Nanobody design against a Thermoprotei ArsR-type HTH protein

The target is an HTH arsR-type domain-containing protein from a Thermoprotei archaeon, possibly a single domain of it.

Target sequence: MPEKILSVTEALRNPRRRLIVSYLIERLEVPFSKLARELNMSAGTLYNHLAILLRVGLINMYRKRGRVFVRINEELLINKRVNKCVSSV

Starting nanobody (VHH), numbered sequentially along the chain: QVQLQESGGGLVQAGDSLRLSCAASGRSVRIYRGGWFRQAPGKEREFVAGIVWSGGSTHYADFVKGRFTISRDNVKNTVYLQMNSLKPEDTAVYYCAALATDDDGEEEEIKQYWGQGTQVTVSS

A model of the two together, with the target as the first chain:
Amino acid sequence: MPEKILSVTEALRNPRRRLIVSYLIERLEVPFSKLARELNMSAGTLYNHLAILLRVGLINMYRKRGRVFVRINEELLINKRVNKCVSSV
Amino acid sequence: QVQLQESGGGLVQAGDSLRLSCAASGRSVRIYRGGWFRQAPGKEREFVAGIVWSGGSTHYADFVKGRFTISRDNVKNTVYLQMNSLKPEDTAVYYCAALATDDDGEEEEIKQYWGQGTQVTVSS
Repeated sequence: MPEKILSVTEALRNPRRRLIVSYLIERLEVPFSKLARELNMSAGTLYNHLAILLRVGLINMYRKRGRVFVRINEELLINKRVNKCVSSV
Repeated sequence: QVQLQESGGGLVQAGDSLRLSCAASGRSVRIYRGGWFRQAPGKEREFVAGIVWSGGSTHYADFVKGRFTISRDNVKNTVYLQMNSLKPEDTAVYYCAALATDDDGEEEEIKQYWGQGTQVTVSS
């Protein structure tokens, strides 16, 4: 895992970023344009939020077949859940 | 690997203008968002301006107050920052940033890239 300067907690203080992550958890990967429409965000606003989420490792972004896609980083979320379970054992 | 190179920084007097340039280079560069950040001594790096490559939509930090204008050149893969009415408090290292790809595989990861910075110094 690359080293992070900004914490996940800091990235998720903004309610719009929490909304983005919530939407992606259930869908795993969504076209950028669909995400913008569904969350009623301009492209500029969405790119600003996604840059922050990408920097903290919560999402990845890809270009596929001429479109931009946004993907939740399941490994980060799974690792946090697994770590909690291991700590309880 | 996208490389970003800033230019156009320097020493100017309050009230002057400067134009910063940031050229992106790489094997197969495609830019999705360009931007400028700055860092004054002893301060955290802060957002200045951003531009969405498709359509050219712009966004500015509140402290800009209409003094700076971000733009881009699609052909040259270059982002610009026109800085007018400069003040001593604008003194900082200015960093170019971009969300971009640099390969042409079936799935291309978009990453955030940073330049090395260019010094802007505004004397009173």

All structures and binding outcomes here are computational predictions, and none has been measured.

Trial 1 makes R33K + E108Q in the binder and is predicted to give tighter binding than the starting design. In CDR1, Lys33 keeps the arginine's contact with target Tyr47 and its hydrogen bond to Asn48, and also packs against Asn48. In CDR3, Gln108 gives up the salt bridge to target Arg63 but retains the hydrogen bond between their backbones, so that charge pair appears dispensable. Neither mutation can be credited alone. Both carry forward into the parent sequence, the best design so far.

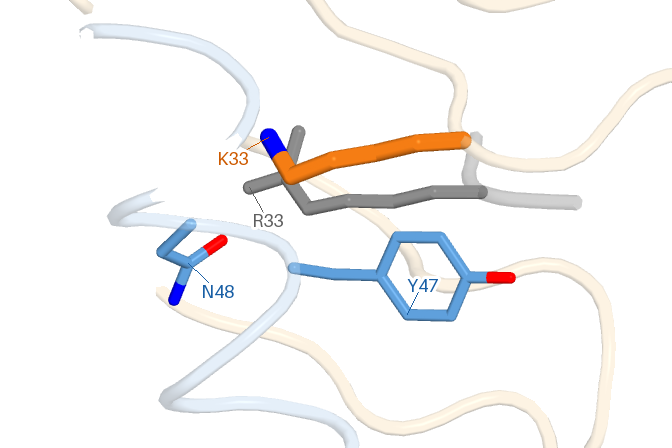
Binder mutation R33K beside target Tyr47 and Asn48, with the old side chain gray, the new one orange and target residues blue. In every panel, a dashed line is a polar contact in that particular model; a bond that most other predictions lack is treated as absent in the text.

For the Q108N + I110L variant in trial 2, we'd expect much weaker binding than the parent's. Binder Gln108 and Ile110 normally pair their backbones with Arg63 and Met61 on a target strand, and the isoleucine side chain lies against Met61, Tyr62 and Val68. The variant cannot be placed reliably. Isoleucine's β-branched shape suits an extended backbone better than leucine's, which may matter, but the shorter Asn108 could also be responsible.

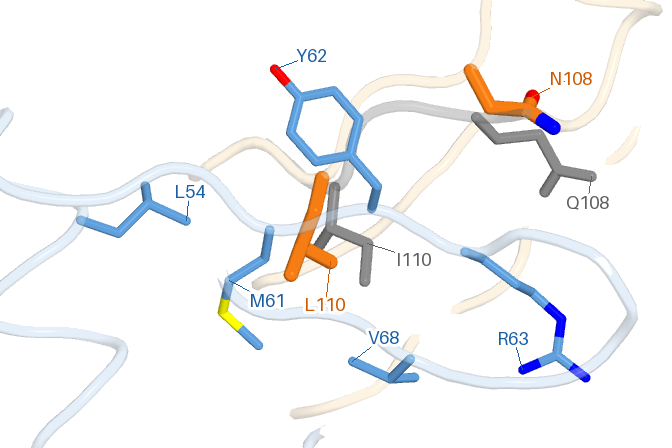
Q108N + I110L laid onto the parent's pose, with target Met61, Tyr62, Arg63 and Val68.

In trial 3, what Y32R + I110L does is sharply reduce predicted binding. The parent's Tyr32, in CDR1, rests against target Tyr47, Arg63 and Val68 and hydrogen-bonds to Arg63. Arginine here would put a positive charge near another, and Leu110 again alters the side chain on the strand. No dependable binding geometry emerges, so both remain suspects.

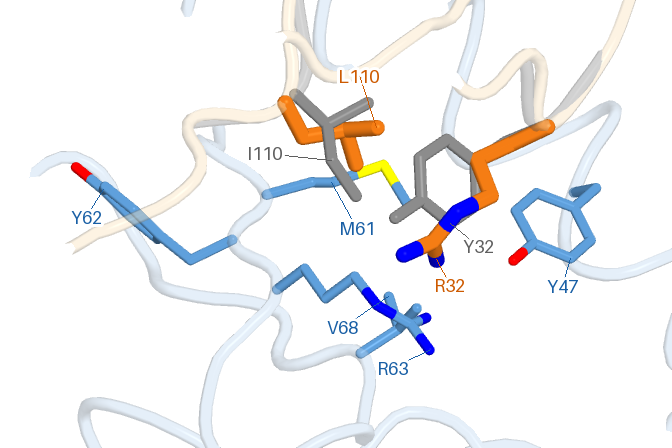
Y32R + I110L laid onto the parent's pose, with target Tyr47, Met61, Tyr62, Arg63 and Val68.

Trial 4's pair, E107Q + I110Q, is predicted to underperform the parent by a wide margin. Binder Glu107, in CDR3, lies against target Tyr62 and Lys64 and forms a salt bridge with Arg71. Glutamine removes that charge, while Gln110 brings a polar amide to a largely hydrophobic patch. Either could explain why the modelled complex becomes uncertain.

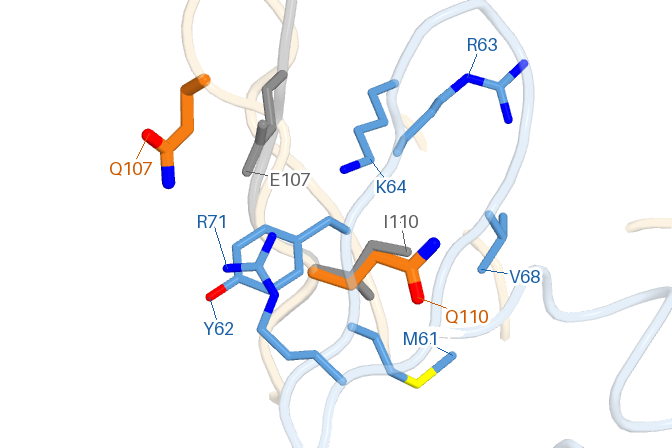
E107Q + I110Q laid onto the parent's pose, with target Met61, Tyr62, Lys64, Val68 and Arg71.

Trial 5, K33R + E109M, produces much looser predicted binding than the parent. Restoring the binder's Arg33 loses the packing against target Asn48 but keeps the hydrogen bond and the Tyr47 contact. In CDR3, Met109 sits against target Tyr62 as the glutamate does. These small differences do not explain so large a drop, though losing an acid near the target's basic strands may contribute.

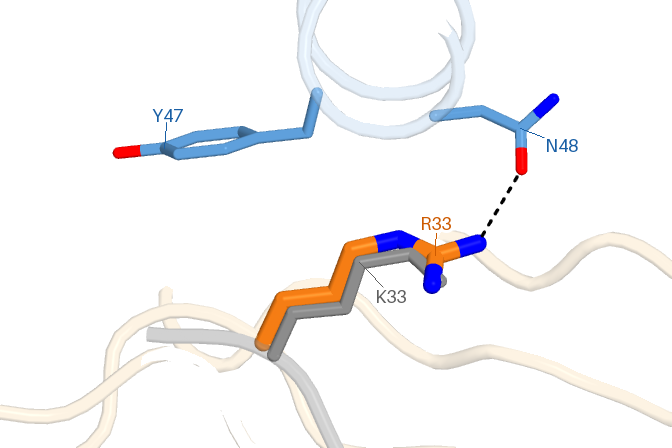
K33R beside target Tyr47 and Asn48.

With Q108W alone, in trial 6, we'd expect binding far weaker than the parent's. Binder Gln108 holds target Arg63 through its backbone, which might suggest that any side chain will do. With tryptophan, however, the binder has no trustworthy placement. The bulky ring plausibly interferes with the close approach that backbone pairing needs.

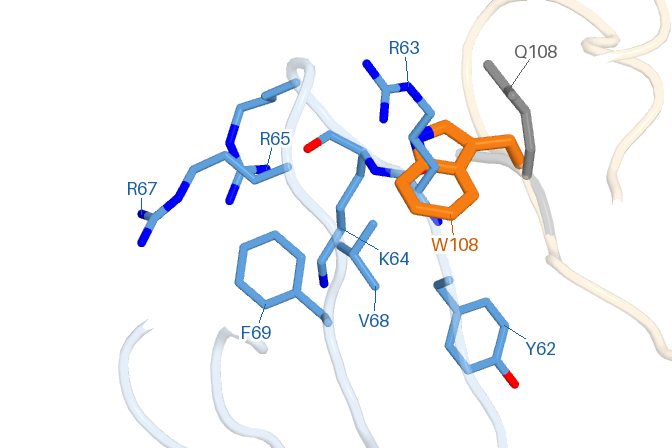
Q108W laid onto the parent's pose, with target Tyr62, Arg63, Lys64 and Arg65.

In trial 7, Q112W greatly reduces predicted binding. The parent's Gln112, late in CDR3, hydrogen-bonds to Arg55 on a target helix. Tryptophan is larger and lacks the amide oxygen that can accept a hydrogen bond from arginine. The variant's position on the target is unresolved, and bulk or lost polarity could be the cause.

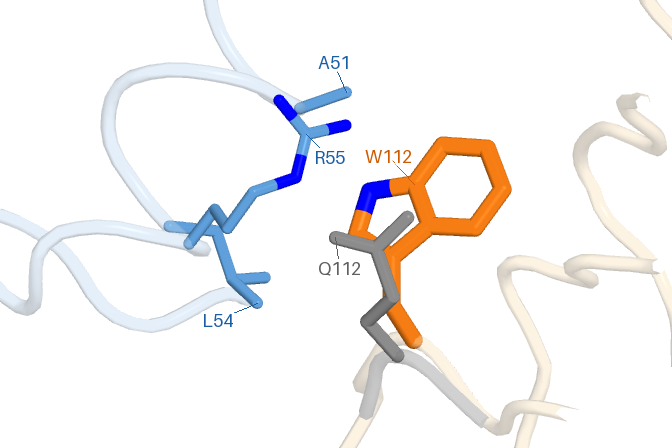
Q112W laid onto the parent's pose, with target Ala51, Leu54 and Arg55.

Trial 8's V52I + Q108S is predicted to roughly match the parent sequence, which stays in place. In CDR2, Ile52 keeps the valine's contact with target Tyr47, and its extra carbon brings it against Gly44. Ser108 preserves the backbone hydrogen bond to target Arg63. Unless the two effects cancel, position 108 accepts a small polar side chain and extra reach at 52 gains little.

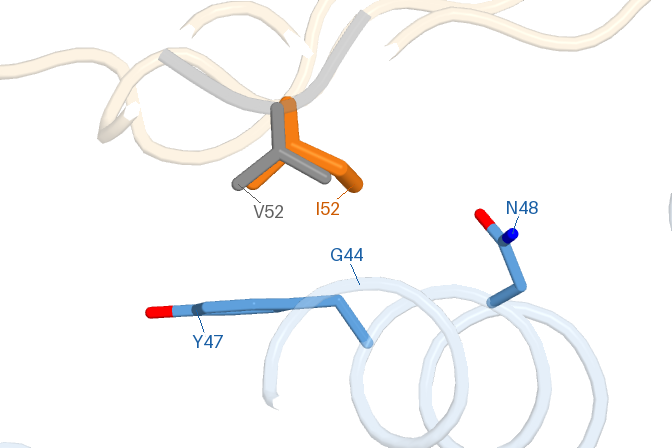
V52I beside target Gly44, Tyr47 and Asn48.

Y32L + E109K, in trial 9, produces far looser predicted binding than the parent. Leucine removes the binder hydroxyl at 32, along with the ring that spans target Tyr47, Arg63 and Val68. Lys109 reverses the charge of the binder residue lying on Tyr62, near several basic target residues. Repulsion is plausible, but without a reliable model of the complex the two mutations cannot be separated.

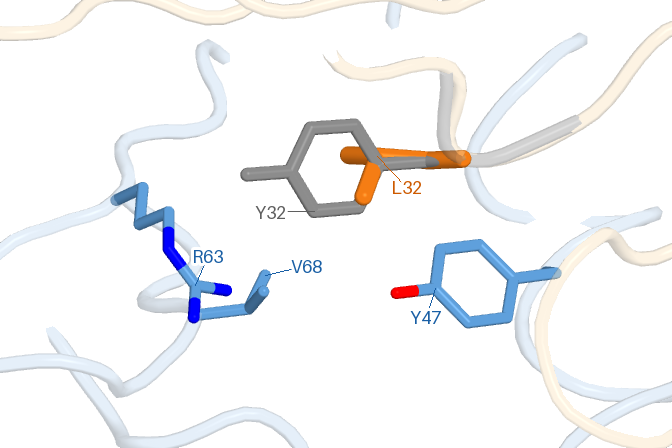
Y32L laid onto the parent's pose, with target Tyr47, Arg63 and Val68.

For K33Y + H59G in trial 10, we'd expect much stronger binding than the parent's. Tyr33 keeps the lysine's contacts with target Tyr47 and Asn48, including the hydrogen bond, using a rigid, uncharged ring. In CDR2, His59 lies against Asn48, whereas Gly59 makes no lasting contact. Binder Val52 gains target Ala43, and framework Trp114 leaves target Met1. Removing the histidine may make room for the tyrosine to settle on the helix, though neither mutation is tested alone. Both enter the parent sequence.

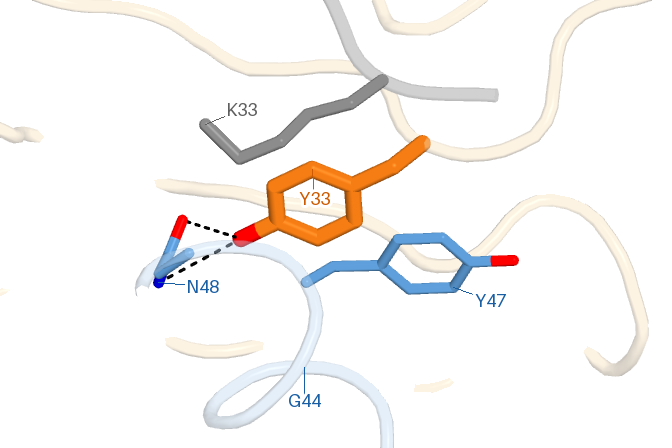
K33Y beside target Gly44, Tyr47 and Asn48.

In trial 11, I110R cuts predicted binding severely. A long, charged side chain replaces the binder isoleucine that fits against target Met61, Tyr62 and Val68, close to Arg63, and the binder no longer docks convincingly. This single mutation isolates the importance of position 110. Together with the leucine and glutamine variants, it suggests a need for a hydrophobic side chain of a particular shape.

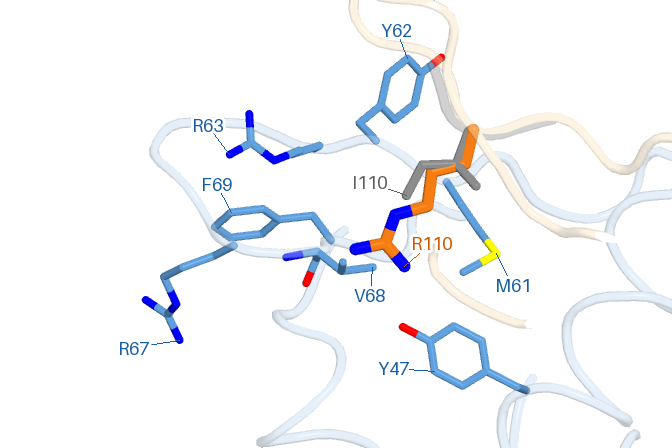
I110R laid onto the parent's pose, with target Met61, Tyr62, Arg63 and Val68.

Trial 12's E109S + Q112W is predicted to fall far short of the parent. Serine shortens and neutralizes the binder side chain on target Tyr62. Gln112 in this parent only grazes target Ala51, Leu54 and Arg55, yet the variant has no well-defined bound position. Q112W alone has a similar effect in trial 7, so this says little about Ser109.

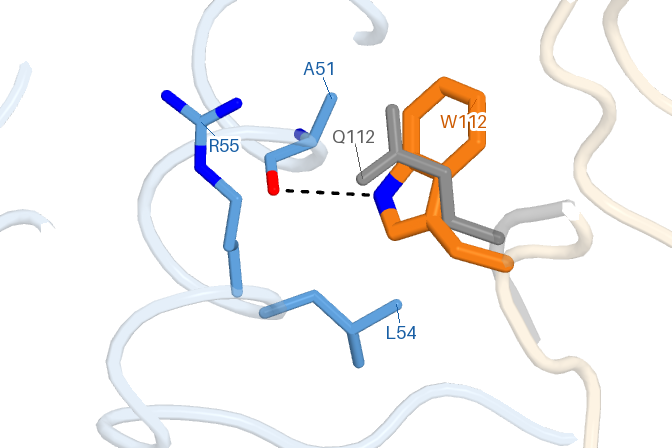
Q112W beside target Ala51, Leu54 and Arg55.

Y32I, in trial 13, produces tighter predicted binding than the parent. Binder Ile32 touches only target Tyr47, giving up the tyrosine's contacts with Val68 and Arg63, including the hydrogen bond. Elsewhere, binder Tyr33 reaches target Gly44, Glu107 gains a salt bridge with Lys64, and Gln108 adds a hydrogen bond to Arg63. The smaller side chain may let neighboring residues seat better. That also casts more suspicion on Lys109 in trial 9, although leucine need not behave like isoleucine. Y32I joins the parent sequence.

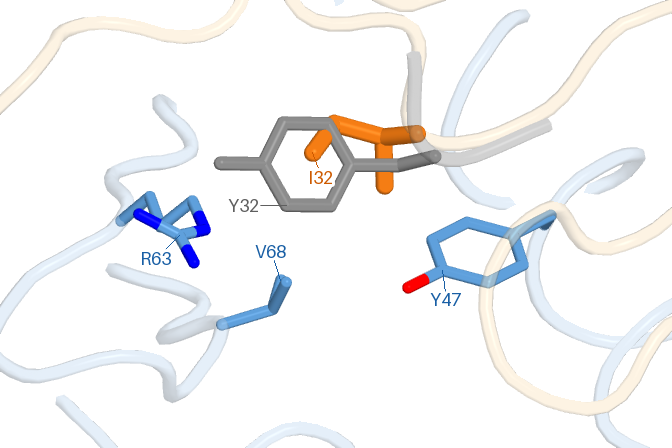
Y32I beside target Tyr47, Arg63 and Val68.

For trial 14's L99W + E109L, we'd expect binding much weaker than the parent's. Binder Leu99, in CDR3, nestles among target Tyr47, Ala51 and Met61, and tryptophan keeps only the latter two. Leu109 still lies on target Tyr62 but has no charge. Binder Tyr33 loses its packing against Asn48 and Val52 loses Ala43, while Trp114 picks up Met1. The large ring may push the binder off the helix, but the missing acid could matter too.

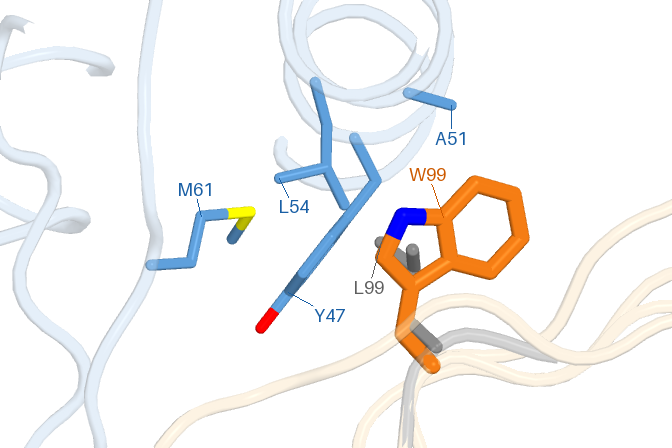
L99W beside target Tyr47, Ala51, Leu54 and Met61.

In trial 15, Y33F + E106S lowers predicted binding greatly. Without the hydroxyl, binder Phe33 keeps target Tyr47 but loses Gly44 and Asn48, including the hydrogen bond. In CDR3, Ser106 only brushes target Arg63, Lys64 and Arg65, as the glutamate does. Framework Arg45 loses its hydrogen bond to the backbone of target Pro2, and Trp114 gains Arg55. The contacts point to the hydroxyl, although Glu106 may also attract that basic patch from a distance.

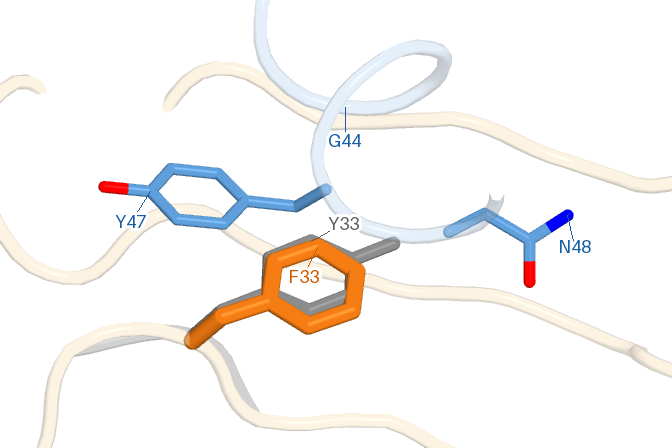
Y33F beside target Gly44, Tyr47 and Asn48.

Trial 16's Q112F is predicted to underperform the parent. Binder Gln112 skims target Glu3, Ala51, Leu54 and Arg55, whereas phenylalanine presses against Ala51 and Arg55. Meanwhile, binder Tyr33 loses Gly44 and its hydrogen bond to Asn48, and Arg45 loses its bond to Pro2. As with tryptophan, an aromatic ring here seems to disturb the wider fit.

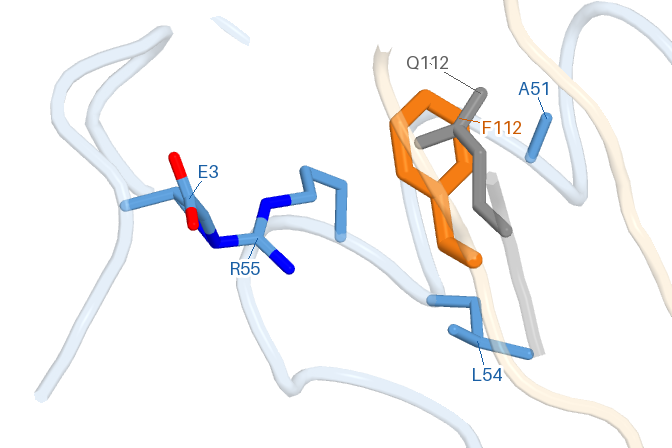
Q112F beside target Glu3, Ala51, Leu54 and Arg55.

The best design overall comes from trial 13. It carries Y32I + R33Y + H59G + E108Q relative to the start and is predicted to bind far more strongly, with a confidently modelled interface.

Final sequence: QVQLQESGGGLVQAGDSLRLSCAASGRSVRIIYGGWFRQAPGKEREFVAGIVWSGGSTGYADFVKGRFTISRDNVKNTVYLQMNSLKPEDTAVYYCAALATDDDGEEQEIKQYWGQGTQVTVSS

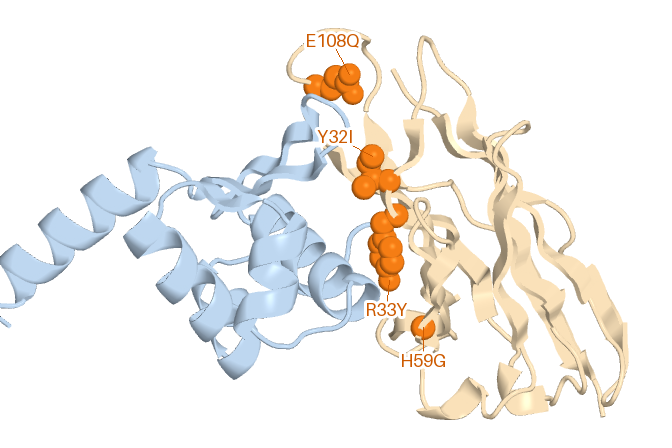
The final complex, with the target pale blue, the binder pale orange and side chains that differ from the start as orange spheres.

The predictions favor a binder that holds both the target's Tyr47 helix and its Met61–Lys64 strand. On the helix, they favor tyrosine at binder position 33, covering Tyr47 and hydrogen-bonding to Asn48, together with glycine at 59. Medium-sized aliphatic side chains surround Tyr47: isoleucine at 32, valine or isoleucine at 52, and leucine at 99.

Along the strand, the predictions favor backbone pairing through binder positions 108 and 110, with a modest polar residue such as glutamine or serine at 108 and isoleucine at 110. Glu107 supplies salt bridges to target Lys64 and Arg71. Binder Glu106 and Glu109 are also worth keeping, though every change to these three acids comes with a second mutation. The clearest things to avoid are arginine at 110, tryptophan at 108, and tryptophan or phenylalanine in place of Gln112, where added local contact can come at the expense of the predicted fit elsewhere.